# Minibinder substitutions at the surface of a microsporidian dUTPase

The target is deoxyuridine 5'-triphosphate nucleotidohydrolase (dUTPase) from Microsporidia: MTVSEIRVRKINPRAKIPKRQSEGAAGYDIHSVESGRIPPNGRKSVRTGLAWDVPQSVVGLVFGRSGLALRNWIEVVETCVHPGEDKELVITLVNNGREVFEYEESSRIAQLVFVPVLSCEIDLVESLDLTERGCLGFGSTGMK

The starting design is an 81-residue helical minibinder: DEEERLVDENIEKIAKAFYEQYKEDNGGEVSEEKLEELIAYFKRQPEFRREMKKFIFNLGGDAGELVKLAQEVFNDWLRSQ

Predicted structure:
Amino acid sequence: MTVSEIRVRKINPRAKIPKRQSEGAAGYDIHSVESGRIPPNGRKSVRTGLAWDVPQSVVGLVFGRSGLALRNWIEVVETCVHPGEDKELVITLVNNGREVFEYEESSRIAQLVFVPVLSCEIDLVESLDLTERGCLGFGSTGMK
Amino acid sequence: DEEERLVDENIEKIAKAFYEQYKEDNGGEVSEEKLEELIAYFKRQPEFRREMKKFIFNLGGDAGELVKLAQEVFNDWLRSQ
Repeated sequence: MTVSEIRVRKINPRAKIPKRQSEGAAGYDIHSVESGRIPPNGRKSVRTGLAWDVPQSVVGLVFGRSGLALRNWIEVVETCVHPGEDKELVITLVNNGREVFEYEESSRIAQLVFVPVLSCEIDLVESLDLTERGCLGFGSTGMK
Repeated sequence: DEEERLVDENIEKIAKAFYEQYKEDNGGEVSEEKLEELIAYFKRQPEFRREMKKFIFNLGGDAGELVKLAQEVFNDWLRSQ
């Protein structure tokens, strides 16, 4: 079992503390810290007021919300939370609909799921060089 | 094997996150059977499984591509409902 301590800091005192949608849910709701409007065919970077500190073995994947996609034609630009970052998570929303999309402070605009990333060592070996030398060294000439 | 279990576990996490949205969109009146259907649907998408495996095992996977594929899988499932 992977045990991870994921820390979050409020950059804005009005930011909503993240919590799971329900008990046992894998995702966390992400809320806007501000209200705003996005015109048709427009996009807007929406502040969350939160900075996430994830362990090196984890990446946070940001997904859109199906209700916003279905009813409002809102797309979330692919966003993730990487280890070692200490800056506000900002969610860019694209309005593909024909009407202005309005959101309010504390509106749920996305969701966040943490996925493990296994660390692999890159082993640089001499075998590629040795193989090429072996072929070129003697194999190219049938002497004797 | 352990690799396939880890892939399945994380596919389930993503499917469950989308399920919460689906449940909310339907007024909370969605059966547990529907969750099982959604999980099974996600698990059998070959491109999604390949990208998840590459990502988890650090074999050239891309987080952005994984997010895009997951969203597409869910949208396809929704259209079939």

The site combines strands bearing target V59, L61, F63 and V115, a polar stretch from target R65 to R71, and a loop around target L118. Binder helix 1 runs past target A26, F63 and R65, helix 3 meets target V115 through L118, and helix 4 lies over target L61 and F63.

All structures and binding effects described here are computed predictions, not measurements. Each round is compared with the parent, the best design so far. Residues belong to the binder unless labelled as the target's.

## Round 1: F18G and N58I

This pair ranks worse than the starting design. In the parent, F18 of helix 1 rests on target F63 and loop residue N58 on target C120, but the variant cannot be placed with confidence. Glycine removes a hydrophobic side chain and tends to destabilize helices, a plausible cause, although N58I may contribute.

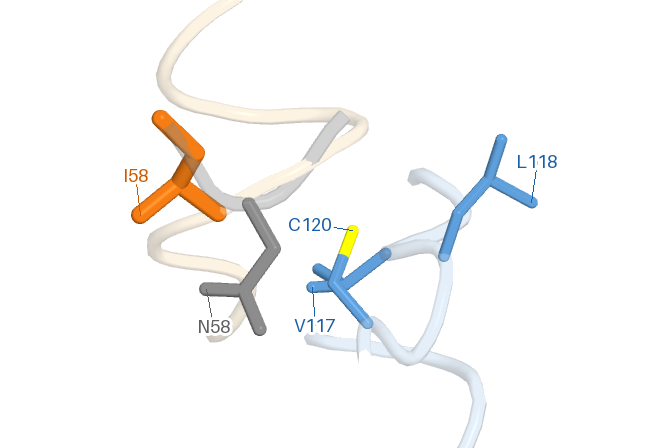
N58I near target V117, L118 and C120, with the variant overlaid on the parent's pose, the old side chain gray, the new one orange and target residues blue. Each close-up shows one of several predicted models, with close polar atoms joined by dashes; the discussion ignores those that don't recur across predictions.

## Round 2: M52S

M52S is predicted to diminish binding. Neither side chain at this helix 3 position makes lasting contact with the target, though Q21 exchanges its hydrogen bond to the target S66 backbone for one to target R65. The effect may be indirect, with methionine supporting the binder's own packing.

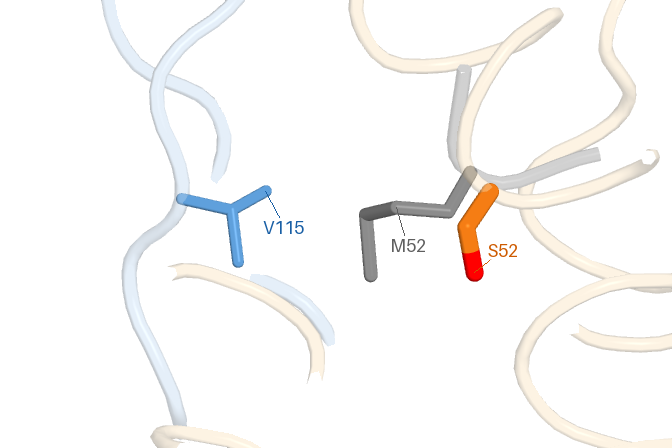
M52S near target V115.

## Round 3: E24V

The model finds E24V less likely to bind. The helix 1 glutamate forms salt bridges with target R65 and R108, whereas valine only grazes the latter. Losing a negative charge beside these arginines probably explains the result.

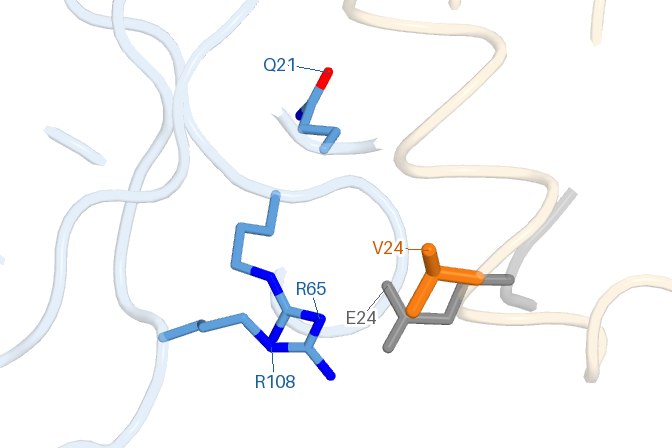
E24V with target Q21, R65 and R108.

## Round 4: F18L

F18L brings a large predicted gain and becomes the parent. Leucine packs against target F63, as phenylalanine did, but contacts shift along helix 1. K16 gains a hydrogen bond to the target G24 backbone and A17 meets target A26, while E20 leaves target Q21 and S22. D25 loses its hydrogen bond to target S66, and E24 nears the like-charged target D29. A smaller side chain that remains hydrophobic may let the helix seat better.

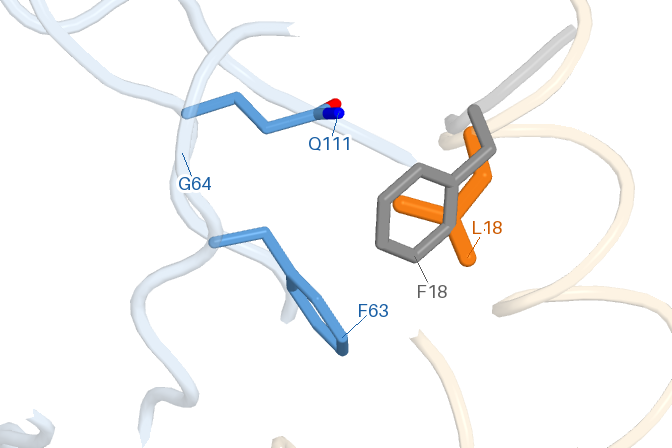
F18L with target F63, G64 and Q111.

## Round 5: A63P and G64N

The ranking is essentially unchanged, so the parent stays. At the start of helix 4, proline keeps alanine's contact with target C80, and asparagine lies against target E78, which glycine only brushed. Proline is often tolerated in a helix's first turn.

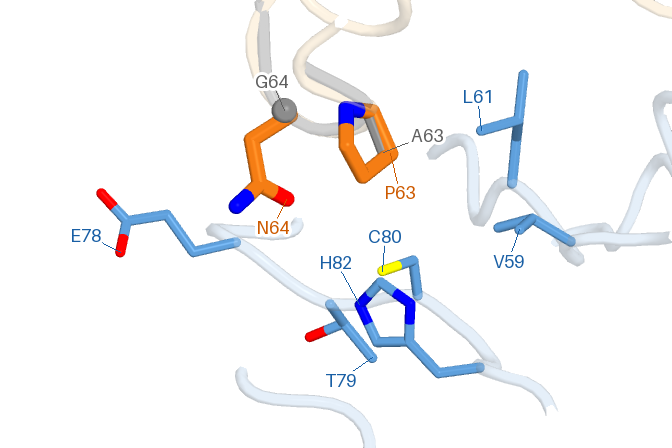
A63P and G64N with target V59, L61, E78 and C80.

## Round 6: I56L and N58H

Together these produce a large predicted loss. L56 preserves the backbone hydrogen bond with target L118 and adds contact with target P116. H58 still touches target V117 and also packs on target L118, hydrogen-bonding to its backbone. Farther away, D25 loses its packing on target G67 and a backbone hydrogen bond to target R71. The local contacts do not explain the loss, and neither substitution can be singled out.

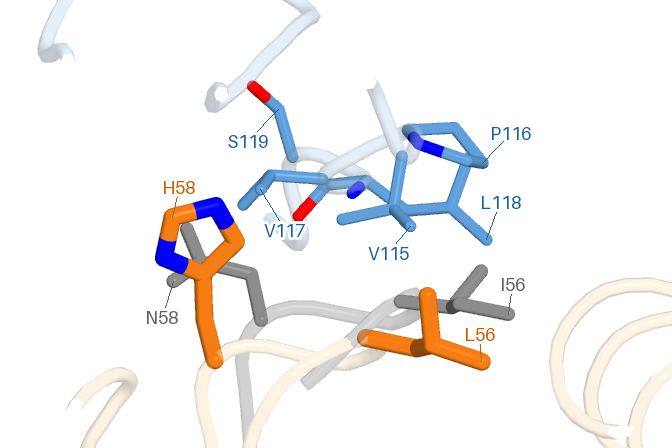
I56L and N58H beside target V115 through S119.

## Round 7: K16N and D25Y

This variant ranks far worse. N16 gives up lysine's hydrogen bond to the target G24 backbone. Y25 spreads over target G67, L70 and R71, but forfeits aspartate's salt bridge with target R65 and its hydrogen bonds. Q21 and N26 also lose hydrogen bonds, to target S66 and R71 respectively. The bulky ring may disrupt this polar network, though K16N could share responsibility.

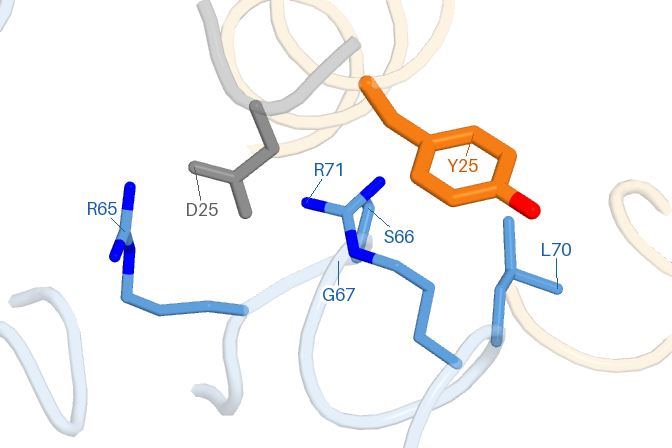
D25Y with target R65, S66, G67, L70 and R71.

## Round 8: G64N and K68R

Predicted binding holds steady, and the pair is not kept. N64 again rests against target E78, while R68, like the lysine before it, hardly reaches that residue. Exchanging these positive side chains on helix 4 creates no salt bridge.

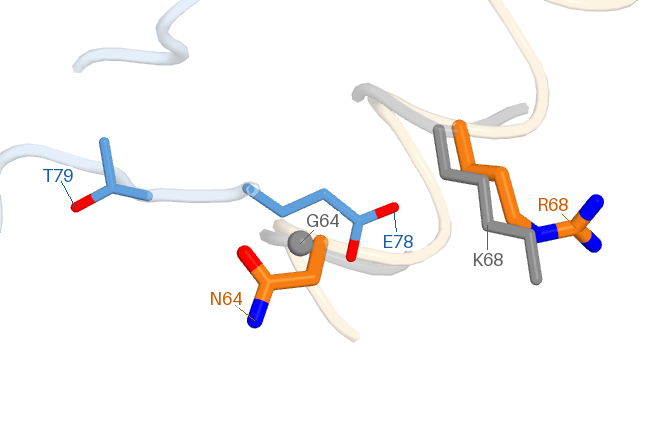
G64N and K68R near target E78 and T79.

## Round 9: F55V and A63P

The pair is predicted to boost binding, and both substitutions join F18L in the parent. F55 packed against target V59, L61, V115 and V117, whereas valine touches this patch only lightly. P63 now reaches target V59 as well as C80, and I56 settles on target P116, although E65 approaches the like-charged target E78. Removing the ring may make room for these neighbors. A63P brought no gain alongside G64N, which hints at a role for F55V, but neither is tested alone.

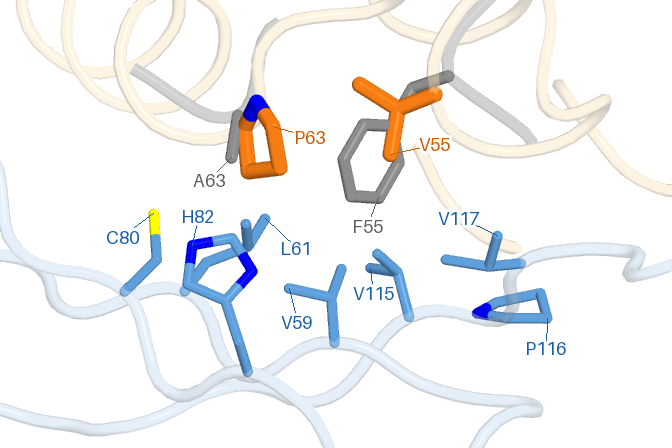
F55V and A63P with target V59, L61, C80, V115, P116 and V117.

## Round 10: Q21N

Q21N ranks level with the parent and is not adopted. The shorter amide still packs on target R65 and Q111 and hydrogen-bonds to the side chain and backbone of target S66. Preserving these interactions seems to matter more than exact length.

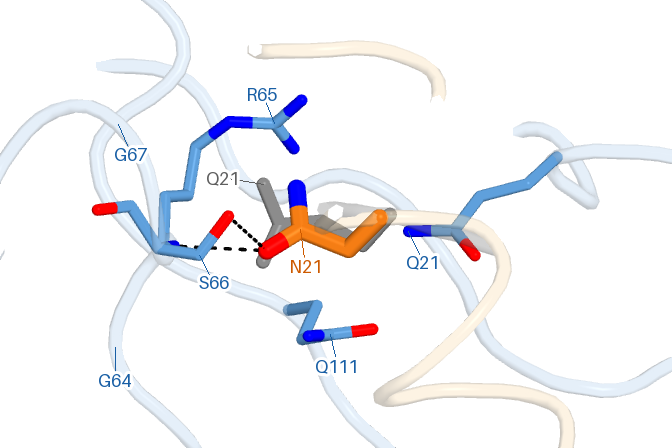
Q21N with target R65, S66 and Q111.

## Round 11: A17V and Q21E

The model sees no appreciable change, leaving the parent in place. V17 extends its packing from target A26 to target G27 and V113, but lacks alanine's backbone hydrogen bond to target Q111. E21 keeps the hydrogen bonds to target S66 and adds a salt bridge with target R65. The cost of stripping water from a carboxylate may offset that attraction.

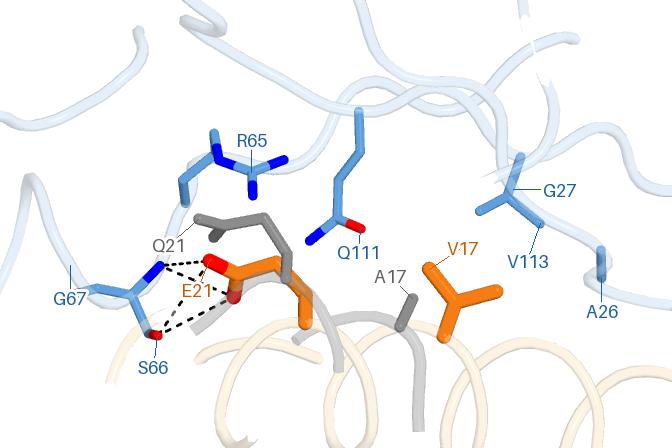
A17V and Q21E with target A26, G27, R65, S66, Q111 and V113.

## Round 12: Q21R

Q21R gives a predicted loss. Arginine abandons the hydrogen bonds to target S66 and forms a salt bridge with target D29, close to the positive target R108. Y22 also loses contact with target L70. Glutamine, asparagine and glutamate all hold target S66, so losing that link, together with charge repulsion, is a likely cause.

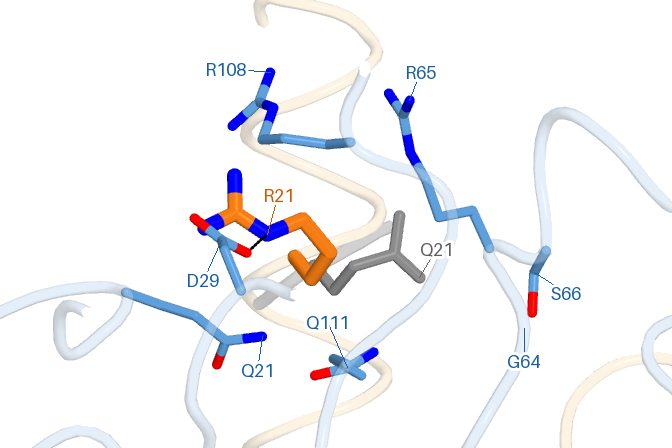
Q21R with target Q21, D29, R65, S66 and R108.

## Round 13: D25A and Q71E

This pair ranks about the same and is set aside. A25 loses the salt bridge with target R65 but makes a backbone hydrogen bond to target R71. On helix 4, E71 stays against target F63 and adds a hydrogen bond to the target G64 backbone. Either the changes compensate or the salt bridge is dispensable, which would point to tyrosine's bulk or K16N in round 7.

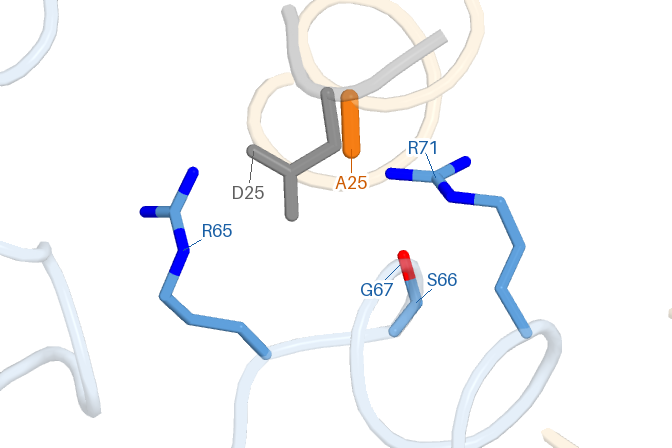
D25A with target R65, S66, G67 and R71.

## Round 14: G64R

By the model, G64R is neither more nor less likely to bind, so glycine stays. Arginine packs against target E78 and C80 without forming a salt bridge. As with asparagine, extra contact here appears to add little.

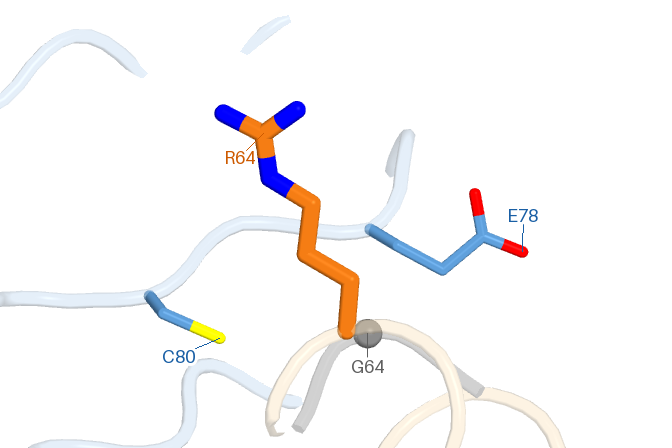
G64R with target E78 and C80.

## Round 15: E20D

E20D leaves the ranking where it was and is not retained. The glutamate only skims target A25, and the shorter aspartate has no persistent partner. In this parent, the position seems peripheral.

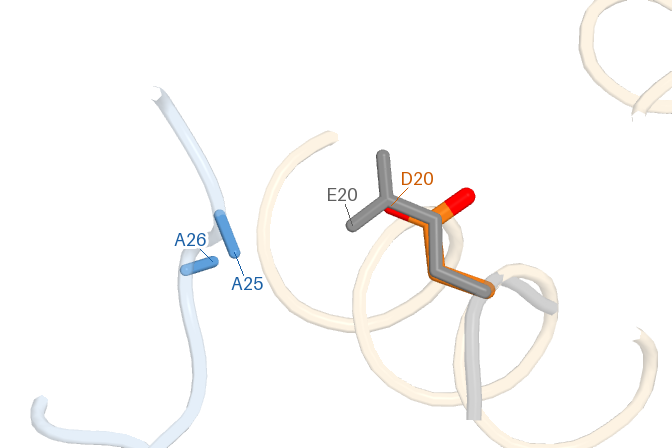
E20D near target A25 and A26.

## Round 16: K68E

The charge reversal has little predicted effect, and the parent stands. Lysine lay against target E78, and glutamate now puts a like charge nearby. Surrounding water may screen the repulsion.

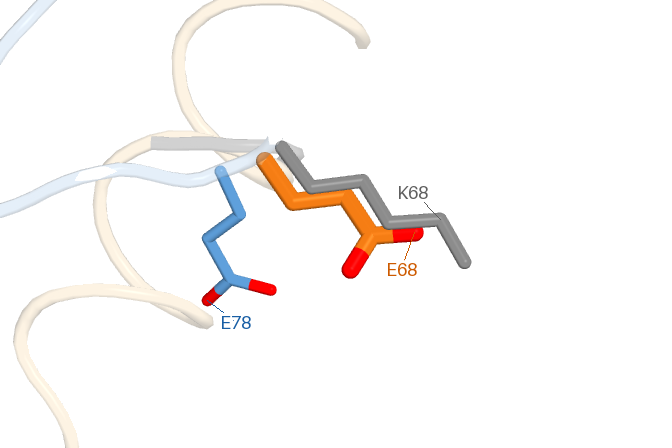
K68E with target E78.

## Round 17: A17D and Y22F

These substitutions rank worse. D17 packs on target A26 and V113, and the backbone hydrogen bond to target Q111 disappears. F22 keeps tyrosine's contacts with target S66 and L70. The variant carrying valine at 17 lost the same bond without penalty, so a charge against nonpolar surface is the likelier problem, though the missing tyrosine hydroxyl may also count.

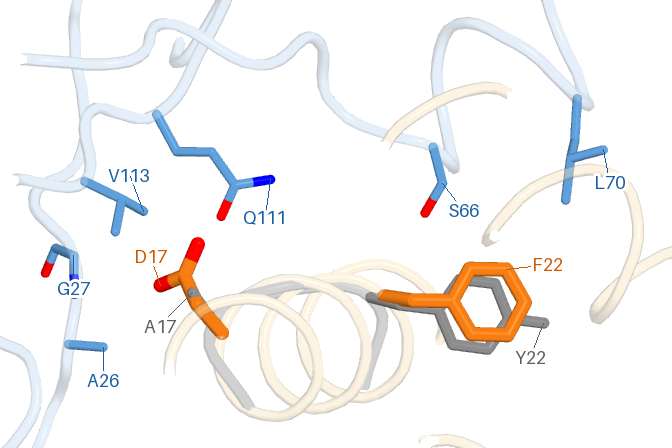
A17D and Y22F with target A26, S66, L70, Q111 and V113.

## Round 18: F57M

Predicted binding is about equal to the parent's, and F57M is not carried forward. Methionine takes over the ring's packing on target L118, and N58 gains a hydrogen bond to that residue's backbone. This helix 3 contact apparently does not require an aromatic side chain.

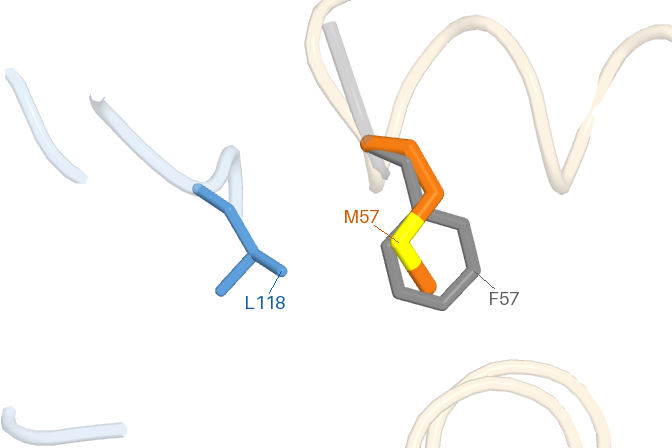
F57M with target L118.

## The resulting design

The best design overall comes from round 9 and carries F18L, F55V and A63P. It ranks far better than the start, with a confidently predicted interface.

Its sequence is: DEEERLVDENIEKIAKALYEQYKEDNGGEVSEEKLEELIAYFKRQPEFRREMKKVIFNLGGDPGELVKLAQEVFNDWLRSQ

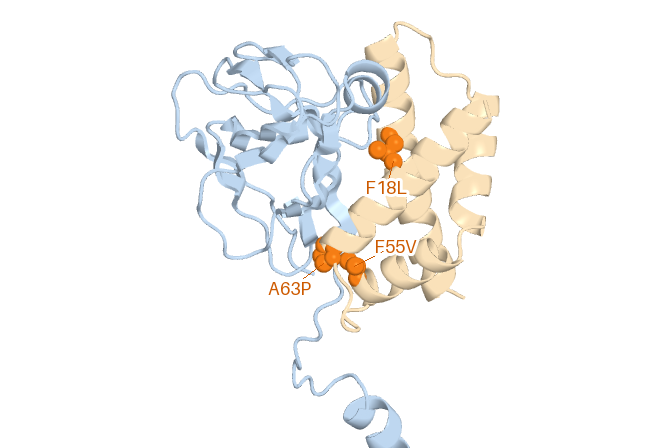
The final complex, with the target pale blue, the binder pale orange and side chains that differ from the start as orange spheres.

## What the target asks of a binder

The predictions favor hydrophobic cover for target F63 and L61, supplied by I14, L18, L66, V67 and A70. The clearest preference is for leucine over phenylalanine at 18. Valine at 55 and proline at 63 are favored as a pair. I56 holds the target L118 backbone, while position 57 accepts phenylalanine or methionine.

On the polar side, the model favors glutamate at 24 near target R108, and a side chain at 21 that hydrogen-bonds to target S66, whether glutamine, asparagine or glutamate. Small nonpolar residues suit position 17. Positions 20, 64 and 68 tolerate the substitutions tried.

The predictions argue against arginine at 21, valine at 24 and serine at 52. Glycine at 18, aspartate at 17, tyrosine at 25 and the I56L/N58H combination also warrant caution, though these substitutions are seen only in pairs. Added contacts alone are no reliable guide to predicted binding at this site.